User: What surface does this nanobody cover on its target, a lipocalin-like domain-containing protein from Streptomyces?

Target: MPLPRSRSDRDAPSPLPAAAGVWRALVRRPRETSTATFVLGPRGTAVLLSGTAGHGSWSTTDTGVFSYRITEPLIGADGRCTGWVDVDQTGVLRGAVFTSRGVSRVHDARGVLRSRVPVAVLARRWE

Starting nanobody: DVQLVESGGGLVQPGGSLRLSCAASESIANFPVMAWYRQGPGEQRELVAVIDSEGSTGYADSVKGRFTISRDNAKNMVYLLMSNLRPEDTAVYYCNRGTYGPWGQGTQVTVSS

Folding the sequences together gives this model.
């Protein structure tokens, strides 16, 4: 009867250095840089809080590497949805900092893709 | 559709404390985040504090160390304990589940000597 080869697969606590947490970020686009807050839940939920808000998911893809995908509605001055942005990012976690890069896809309210925007993020963990 | 009702605001002197409450019409246990925002006169709404479903918190730099967000899933309540209040904290405060709207009426906090 074979014995388990490693305790870490069964008994180890979940690693804390995954990207879960609350992050304050600089978000760089070709024409502007802005700030945002990311909330990455321990079970893979992702929230982007910046003048508007988005929701999605994140997951670890390798040691210190993760990806996130967030849909952010675009809201006009009258409160109506005028479209949405699909945020698609791959990030690297180093201690209390992550960087990520990806492309945001901007859709109008009818779902027509209007633009692709390269986006880079530099984020620091809030305490 | 979740209804969120803010309360607990008022007029307070600088250095004072207030506790804001956010009552939800539905269970908040599965919401990934709950947040407090504020909007001062002529300003855009700004994020003040967040709390996730596991109890992790984050704060705007302007309130860090003075404000504490908490949630009570059993009572469907989110709280913002504000201490050492300053005149610049004067604003209407809103709770939200991280969607940046829809917004309730909010609760007015006025810090004035």
């Amino acid at each position: 009867m074979p014995l388990p080869r490693s305790r870490s697969d069964r008994d180890a606590p979940s690693p804390l250095p995954a990207a879960a947490g609350v992050w304050r970020a600089l978000v760089r686009r070709p024409r502007e840089t802005s700030t945002a807050t990311f909330v990455l839940g321990p079970r893979g939920t992702a929230v982007l809080l910046s003048g508007t808000a988005g929701h999605g998911s994140w997951s670890t893809t390798d040691t210190g590497v993760f990806s996130y995908r967030i849909t952010e509605p675009l809201i006009g001055a009258d409160g109506r949805c005028t479209g949405w942005v699909d945020v698609d990012q791959t990030g690297v976690l180093r201690g209390a900092v992550f960087t990520s890069r990806g492309v945001s896809r901007v859709h109008d309210a009818r779902g027509v893709l209007r633009s692709r925007v390269p986006v880079a993020v530099l984020a620091r963990r809030w305490e | 559709d979740v209804q969120l009702v803010e309360s607990g605001g008022g007029l307070v002197q600088p250095g004072g404390s207030l506790r804001l409450s956010c009552a939800a019409s539905e269970s908040i246990a599965n919401f990934p985040v709950m947040a407090w925002y504020r909007q001062g006169p002529g300003e855009q709404r700004e994020l003040v504090a967040v709390i996730d479903s596991e109890g992790s918190t984050g704060y705007a730099d302007s309130v860090k160390g003075r404000f504490t967000i908490s949630r009570d899933n059993a009572k469907n309540m989110v709280y913002l304990l504000m201490s050492n209040l300053r005149p610049e904290d004067t604003a209407v405060y809103y709770c939200n589940r991280g969607t940046y709207g829809p917004w309730g009426q909010g609760t007015q906090v006025t810090v004035s000597s």

Reply: It covers a largely hydrophobic patch of strands and adjoining loops. In the binder's CDR1, Pro32 rests on target Thr45, and Val33 on target Val39 and Val47. Framework Leu47 meets target Leu49. In CDR2, Val50 touches target Val39 and Leu49, and Glu54 target Pro42. CDR3's Thr99 and Tyr100 lie against target His55 and Thr52, respectively.

Numbering runs sequentially along each chain, not by an antibody scheme. All structures and binding effects here are computed rather than measured.

User: What does mutating the binder's aspartate 52 to isoleucine do?

Reply: Predicted binding is about the same. This CDR2 aspartate only grazes target Val39, whereas isoleucine sits against Val39 and Thr45 in a shifted pose. The added nonpolar contact brings no clear gain, so the starting design remains the current lead.

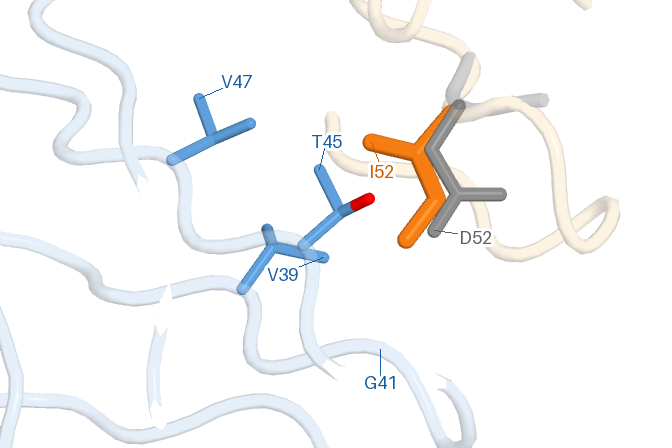
Aspartate 52 to isoleucine near target Val39 and Thr45, with the old binder overlaid on the new pose, the old side chain gray, the new orange and target residues blue. Dashes in these pictures mark polar contacts in a single prediction; only those that persist from model to model count as bonds in the text.

User: What about glycine 58 to serine with tyrosine 59 to aspartate?

Reply: The pair is predicted to bind far worse. Both original CDR2 residues brush target Trp126, and the glycine also Val22. The variant has no reliable pose to explain the loss.

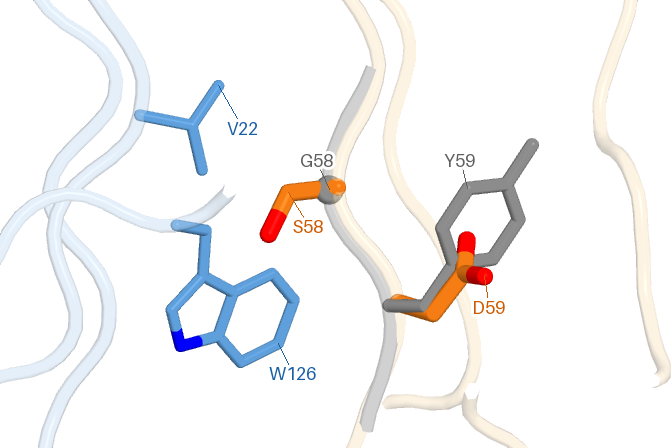
Glycine 58 to serine and tyrosine 59 to aspartate, overlaid on the earlier pose by target Val22 and Trp126.

User: And tyrosine 100 to serine?

Reply: This mutation is predicted to improve binding greatly, giving a new current lead. Serine keeps CDR3's contact with target Thr52 and adds a hydrogen bond to the backbone of target Ala53, while binder Val50 gains contact with target Trp126. A short side chain probably places its hydroxyl where tyrosine's cannot go.

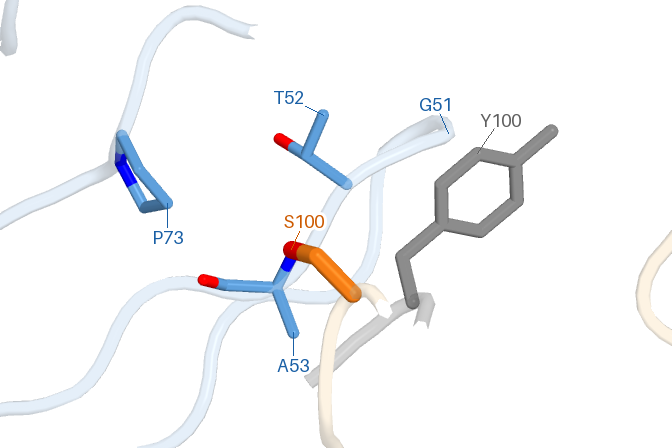
Tyrosine 100 to serine beside target Thr52 and Ala53.

User: From there, what of glycine 98 to tyrosine and serine 100 to tyrosine?

Reply: They are predicted to impair binding severely. CDR3 loses Gly98's backbone hydrogen bond to target His55 and Ser100's bond to target Ala53. In the shifted pose, Tyr98 only skims target Ala53 and Gly54, Tyr100 finds no lasting partner, and CDR1 loses some packing.

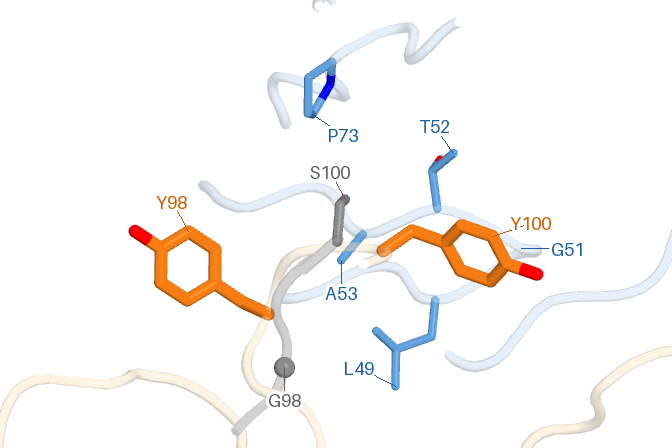
Glycine 98 and serine 100 each to tyrosine, near target Leu49, Thr52 and Ala53.

User: How do valine 50 to phenylalanine and tyrosine 59 to arginine fare?

Reply: The variant is predicted to bind much worse. In the current lead, Val50 sits against target Trp126 and Tyr59 grazes it. Extra bulk or charge may disturb that corner, but no dependable pose emerges to check this.

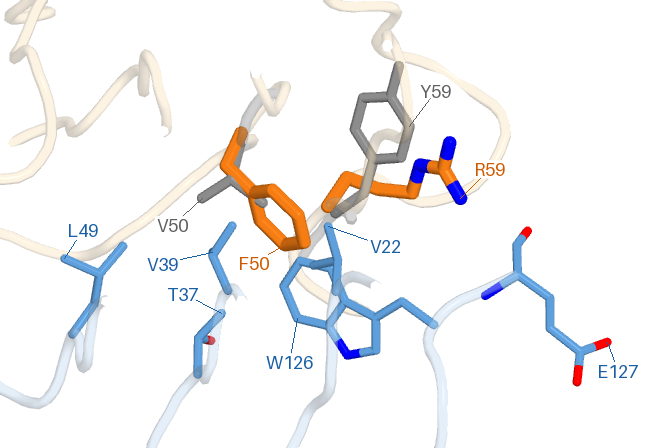
Valine 50 to phenylalanine and tyrosine 59 to arginine, overlaid on the earlier pose by target Val39 and Trp126.

User: And serine 53 to asparagine with serine 100 to tyrosine?

Reply: This step is predicted to impair binding sharply. CDR2 position 53 has no stable target contact either way. Tyr100 trades serine's packing and hydrogen bond for glancing contact with target Gly51 and Ala53, and binder Asp52 leaves target Val22. Position 100 is the likelier cause.

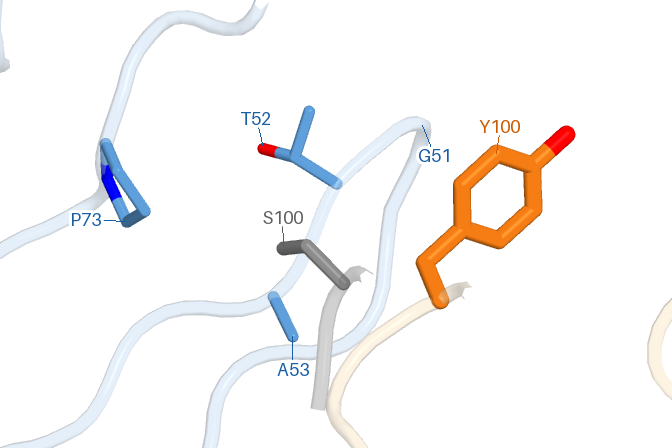
Serine 100 to tyrosine near target Gly51, Thr52 and Ala53.

User: What about proline 32 to isoleucine plus glycine 98 to valine?

Reply: Together they are predicted to bind far worse. Pro32 normally covers target Thr45 and Val47, while Gly98 bonds to target His55. The variant cannot be placed reliably, and neither mutation can be singled out.

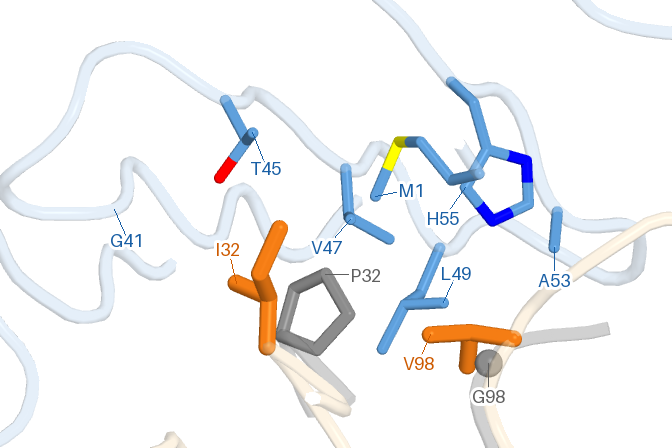
Glycine 98 to valine and proline 32 to isoleucine near target Thr45, Val47 and His55.

User: Suppose valine 33 goes to isoleucine, aspartate 52 to valine, glycine 58 to leucine and serine 100 to asparagine?

Reply: That is predicted to impair binding heavily. The original residues span all three CDRs, touching target Val39, Val47, Val22, Trp126, Thr52 and Ala53. Without a trustworthy new pose, the cause stays unclear.

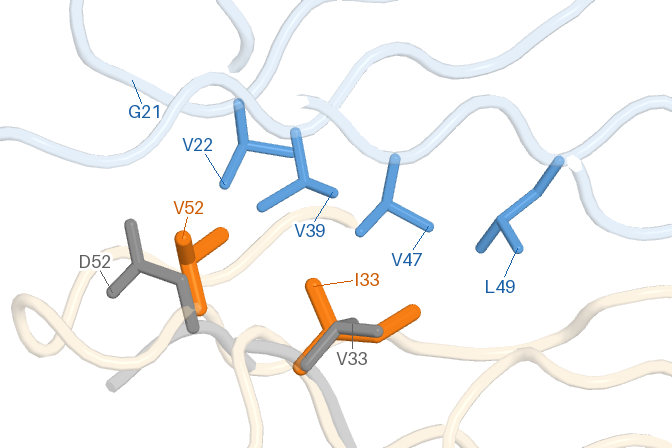
Valine 33 to isoleucine and aspartate 52 to valine, overlaid on the earlier pose by target Val22, Val39 and Val47.

User: And valine 33 to threonine with serine 56 to asparagine?

Reply: This design is predicted to bind much worse, and its pose is uncertain. Val33 lies against target Val39 and Val47, while CDR2's Ser56 hardly reaches target Val22. Threonine keeps valine's shape but may put an unsatisfied hydroxyl against nonpolar side chains.

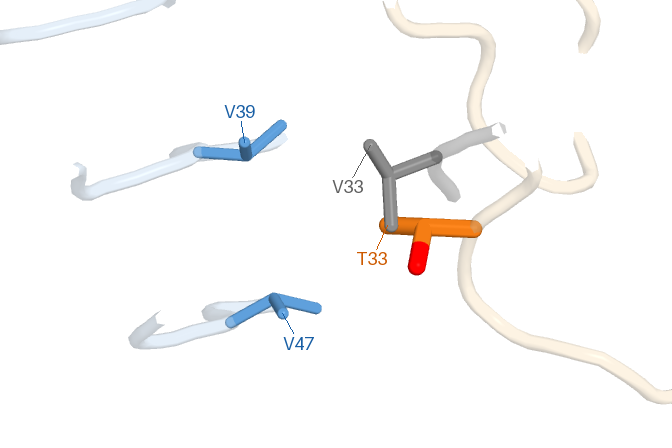
Valine 33 to threonine beside target Val39 and Val47.

User: What of proline 32 to isoleucine, valine 33 to tyrosine, glycine 98 to serine and serine 100 to valine?

Reply: The set is predicted to impair binding greatly. The pose moves, putting Ile32 on target Val47 and His55, Tyr33 on target Val47 and Leu49, and binder Lys64 on target Glu127. Val100 still meets target Thr52, but CDR3's hydrogen bonds to His55 and Ala53 vanish, which may outweigh the new packing.

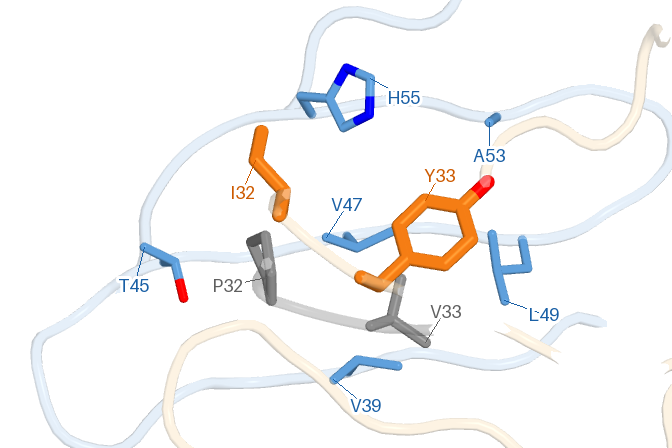
Valine 33 to tyrosine and proline 32 to isoleucine near target Val47, Leu49 and His55.

User: And glycine 98 to serine with serine 100 to tyrosine?

Reply: It is predicted to bind far worse. The same hydrogen bonds disappear as the binder shifts, leaving Ser98 grazing target Ala53 and Tyr100 on target Ile75. Binder Val33 and Asp52 also lose target Val39 and Val22, respectively.

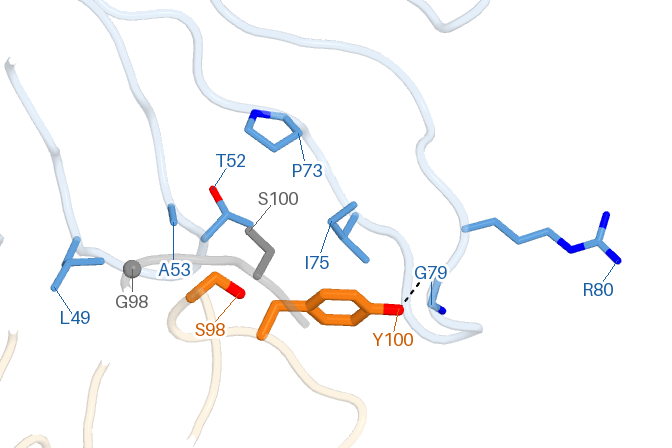
Serine 100 to tyrosine and glycine 98 to serine near target Ala53 and Ile75.

User: What does glycine 98 to proline do alone?

Reply: It is predicted to impair binding severely. Proline reaches target Leu49, but the bond to target His55 goes, and the shifted binder loses packing on target Val47, Val22 and Thr52. Proline lacks an amide hydrogen and restricts the backbone. Since the other replacements also accompany losses, glycine's small size or flexibility probably matters.

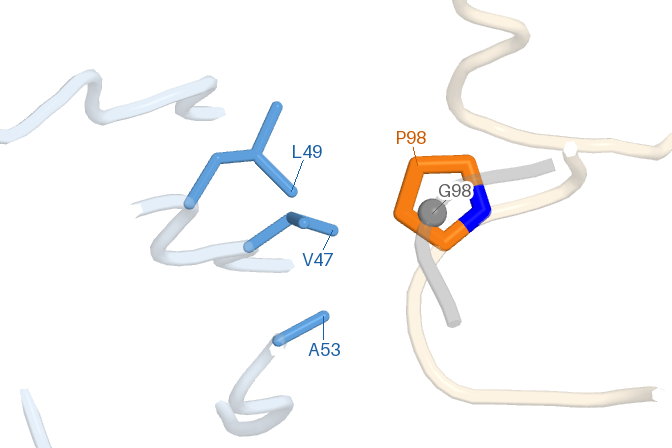
Glycine 98 to proline near target Val47, Leu49 and Ala53.

User: How about glutamate 54 to aspartate and glycine 58 to alanine?

Reply: The pair is predicted to bind much worse. Glu54 rests on target Pro42 and Gly58 skims target Trp126. Aspartate's shorter reach might matter, but the variant has no credible pose to show it.

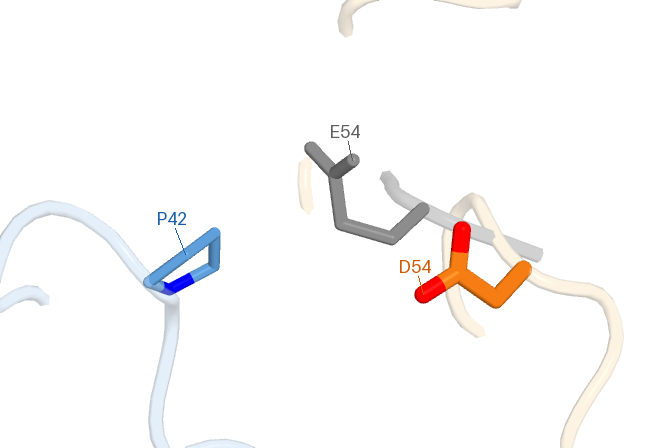
Glutamate 54 to aspartate beside target Pro42.

User: And serine 56 to glutamate?

Reply: This mutation is predicted to impair binding sharply. The residue's faint contact moves from target Val22 to Pro42 as the pose changes, and binder Asp52 and Ser100 come off target Val22 and Thr52. The longer, charged side chain may be hard to accommodate here.

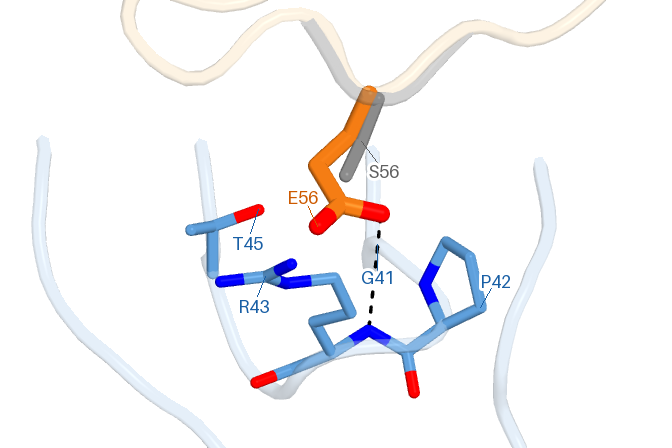
Serine 56 to glutamate near target Pro42 and Arg43, with the old binder overlaid on the new pose.

User: What about proline 32 to isoleucine with serine 56 to asparagine?

Reply: This design is predicted to bind better and becomes the current lead. Ile32 keeps proline's contacts with target Thr45 and Val47, Asn56 brushes target Gly21 as well as Val22, and binder Val50 loses target Trp126. Isoleucine may fit the strand surface better, though the contacts hardly explain the gain and neither mutation is isolated. Both appeared in earlier losses, which suggests their partners there were responsible.

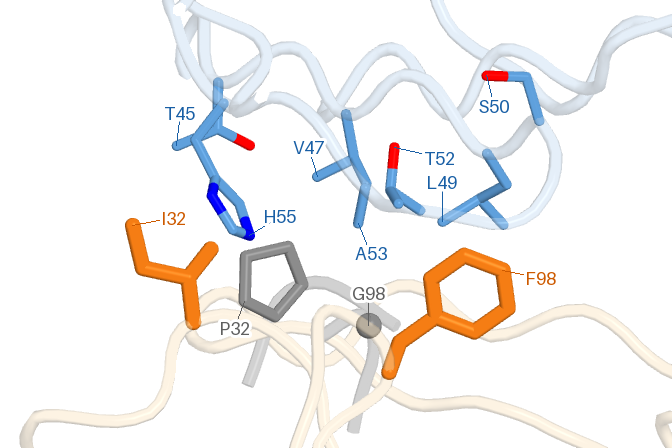
Proline 32 to isoleucine near target Thr45 and Val47.

User: Before that pair is adopted, how do proline 32 to isoleucine, valine 50 to leucine, glycine 58 to leucine and glycine 98 to phenylalanine compare with the design carrying only Ser100?

Reply: That step, which comes just before the pair, is predicted to bind far worse and is dropped. It alters residues touching target Thr45, Val47, Trp126 and His55, and yields no reliable pose. Losing Gly98 is a plausible cause. The design carried forward is thus the one with Ile32, Asn56 and Ser100.

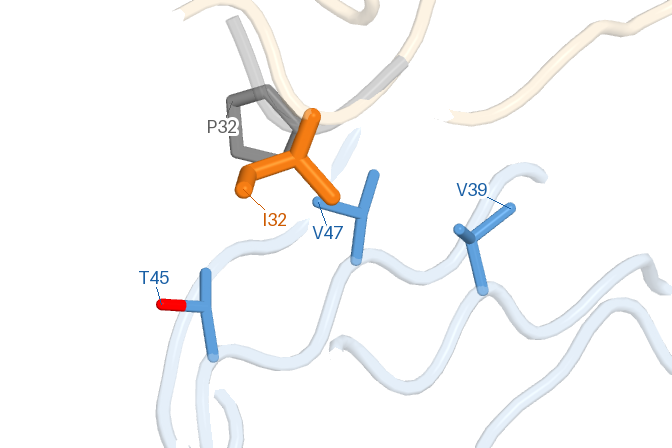
Proline 32 to isoleucine in the design with Asn56, beside target Val39, Thr45 and Val47.

User: From there, what of glycine 58 to phenylalanine and glycine 98 to asparagine?

Reply: They are predicted to impair binding greatly, leaving the pose unresolved. Gly58 only grazes target Trp126, whereas Gly98 bonds to target His55, so suspicion again falls on position 98.

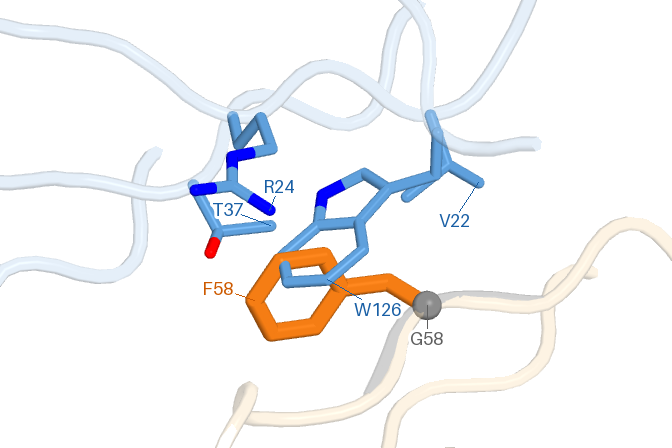
Glycine 58 to phenylalanine, overlaid on the earlier pose by target Val22 and Trp126.

User: And aspartate 52 to isoleucine, glycine 58 to phenylalanine, threonine 99 to glutamate and serine 100 to arginine?

Reply: The combination is predicted to improve binding and becomes the current lead. In a shifted pose, position 52 moves from target Val22 to Val39, and Phe58 covers target Gly21, Val22 and Val39. Where Thr99 grazed target Ala53, Glu99 lies against Leu49 and Ser50, bonding backbone to backbone with Leu49. Arg100 gives up the bond to target Ala53 and only skims Leu49 and Gly51.

Binder Ile32 exchanges target Thr45 for His55, Val33 exchanges target Val39 for Leu49, Leu47 gains target Trp126, and Glu54 leaves target Pro42. Broader hydrophobic coverage and backbone pairing plausibly help, but no single mutation can take the credit.

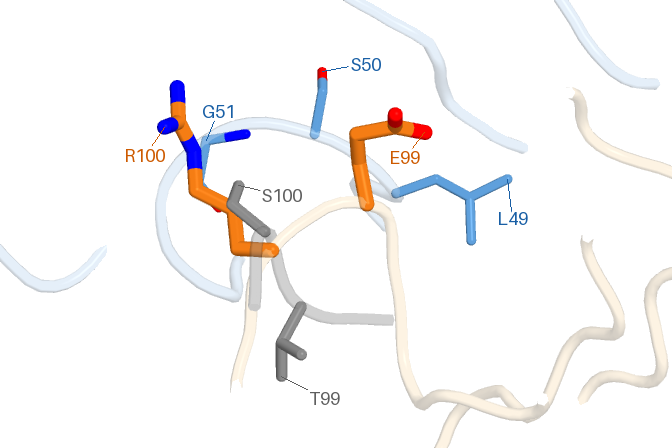
Serine 100 to arginine and threonine 99 to glutamate near target Leu49, Ser50 and Gly51, with the old binder overlaid on the new pose.

User: What does valine 33 to tryptophan do?

Reply: The variant is predicted to bind far worse. Tryptophan touches target Val47 and Leu49 just as valine does, but binder Ile32 loses target Val47. The large ring may crowd out its neighbour.

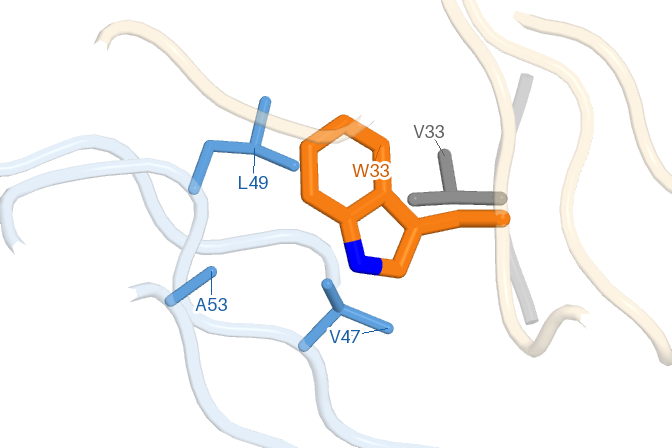
Valine 33 to tryptophan near target Val47 and Leu49.

User: Which design comes out best, and what does this target want?

Reply: The best carries Ile32, Ile52, Asn56, Phe58, Glu99 and Arg100. It is predicted to bind far better than the start, with a confidently modelled interface.

Final nanobody: DVQLVESGGGLVQPGGSLRLSCAASESIANFIVMAWYRQGPGEQRELVAVIISEGNTFYADSVKGRFTISRDNAKNMVYLLMSNLRPEDTAVYYCNRGERGPWGQGTQVTVSS

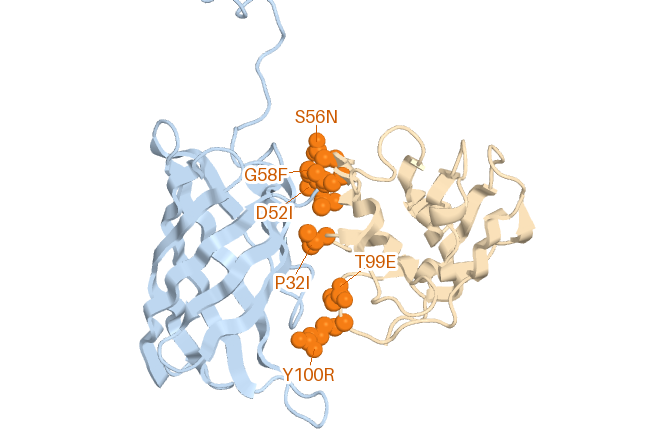
The final complex, with the target pale blue, the binder pale orange and side chains that differ from the start as orange spheres.

The predictions favor nonpolar cover for the target's exposed valines: binder Ile32 and Val33 on Val47, Ile52 on Val39, and Phe58 across Val22 and Val39. Framework Leu47 and Ala60 add contact with target Trp126.

Around that patch, they favor hydrogen bonds to the target's backbone. Binder Glu54 bonds to target Arg43, Gly44 and Thr45, with Asn56 resting on nearby Pro42, and Glu99 pairs its backbone with target Leu49. Position 100 depends on the pose: serine suits the earlier one, while arginine is tolerated in the final one.

They disfavor replacing Gly98, restoring Tyr100, or introducing Trp33 or Glu56, and every variant that changes Val33 fares worse. Other mutations need judging in context, since Ile52 is neutral alone and Phe58 appears in both a loss and a gain.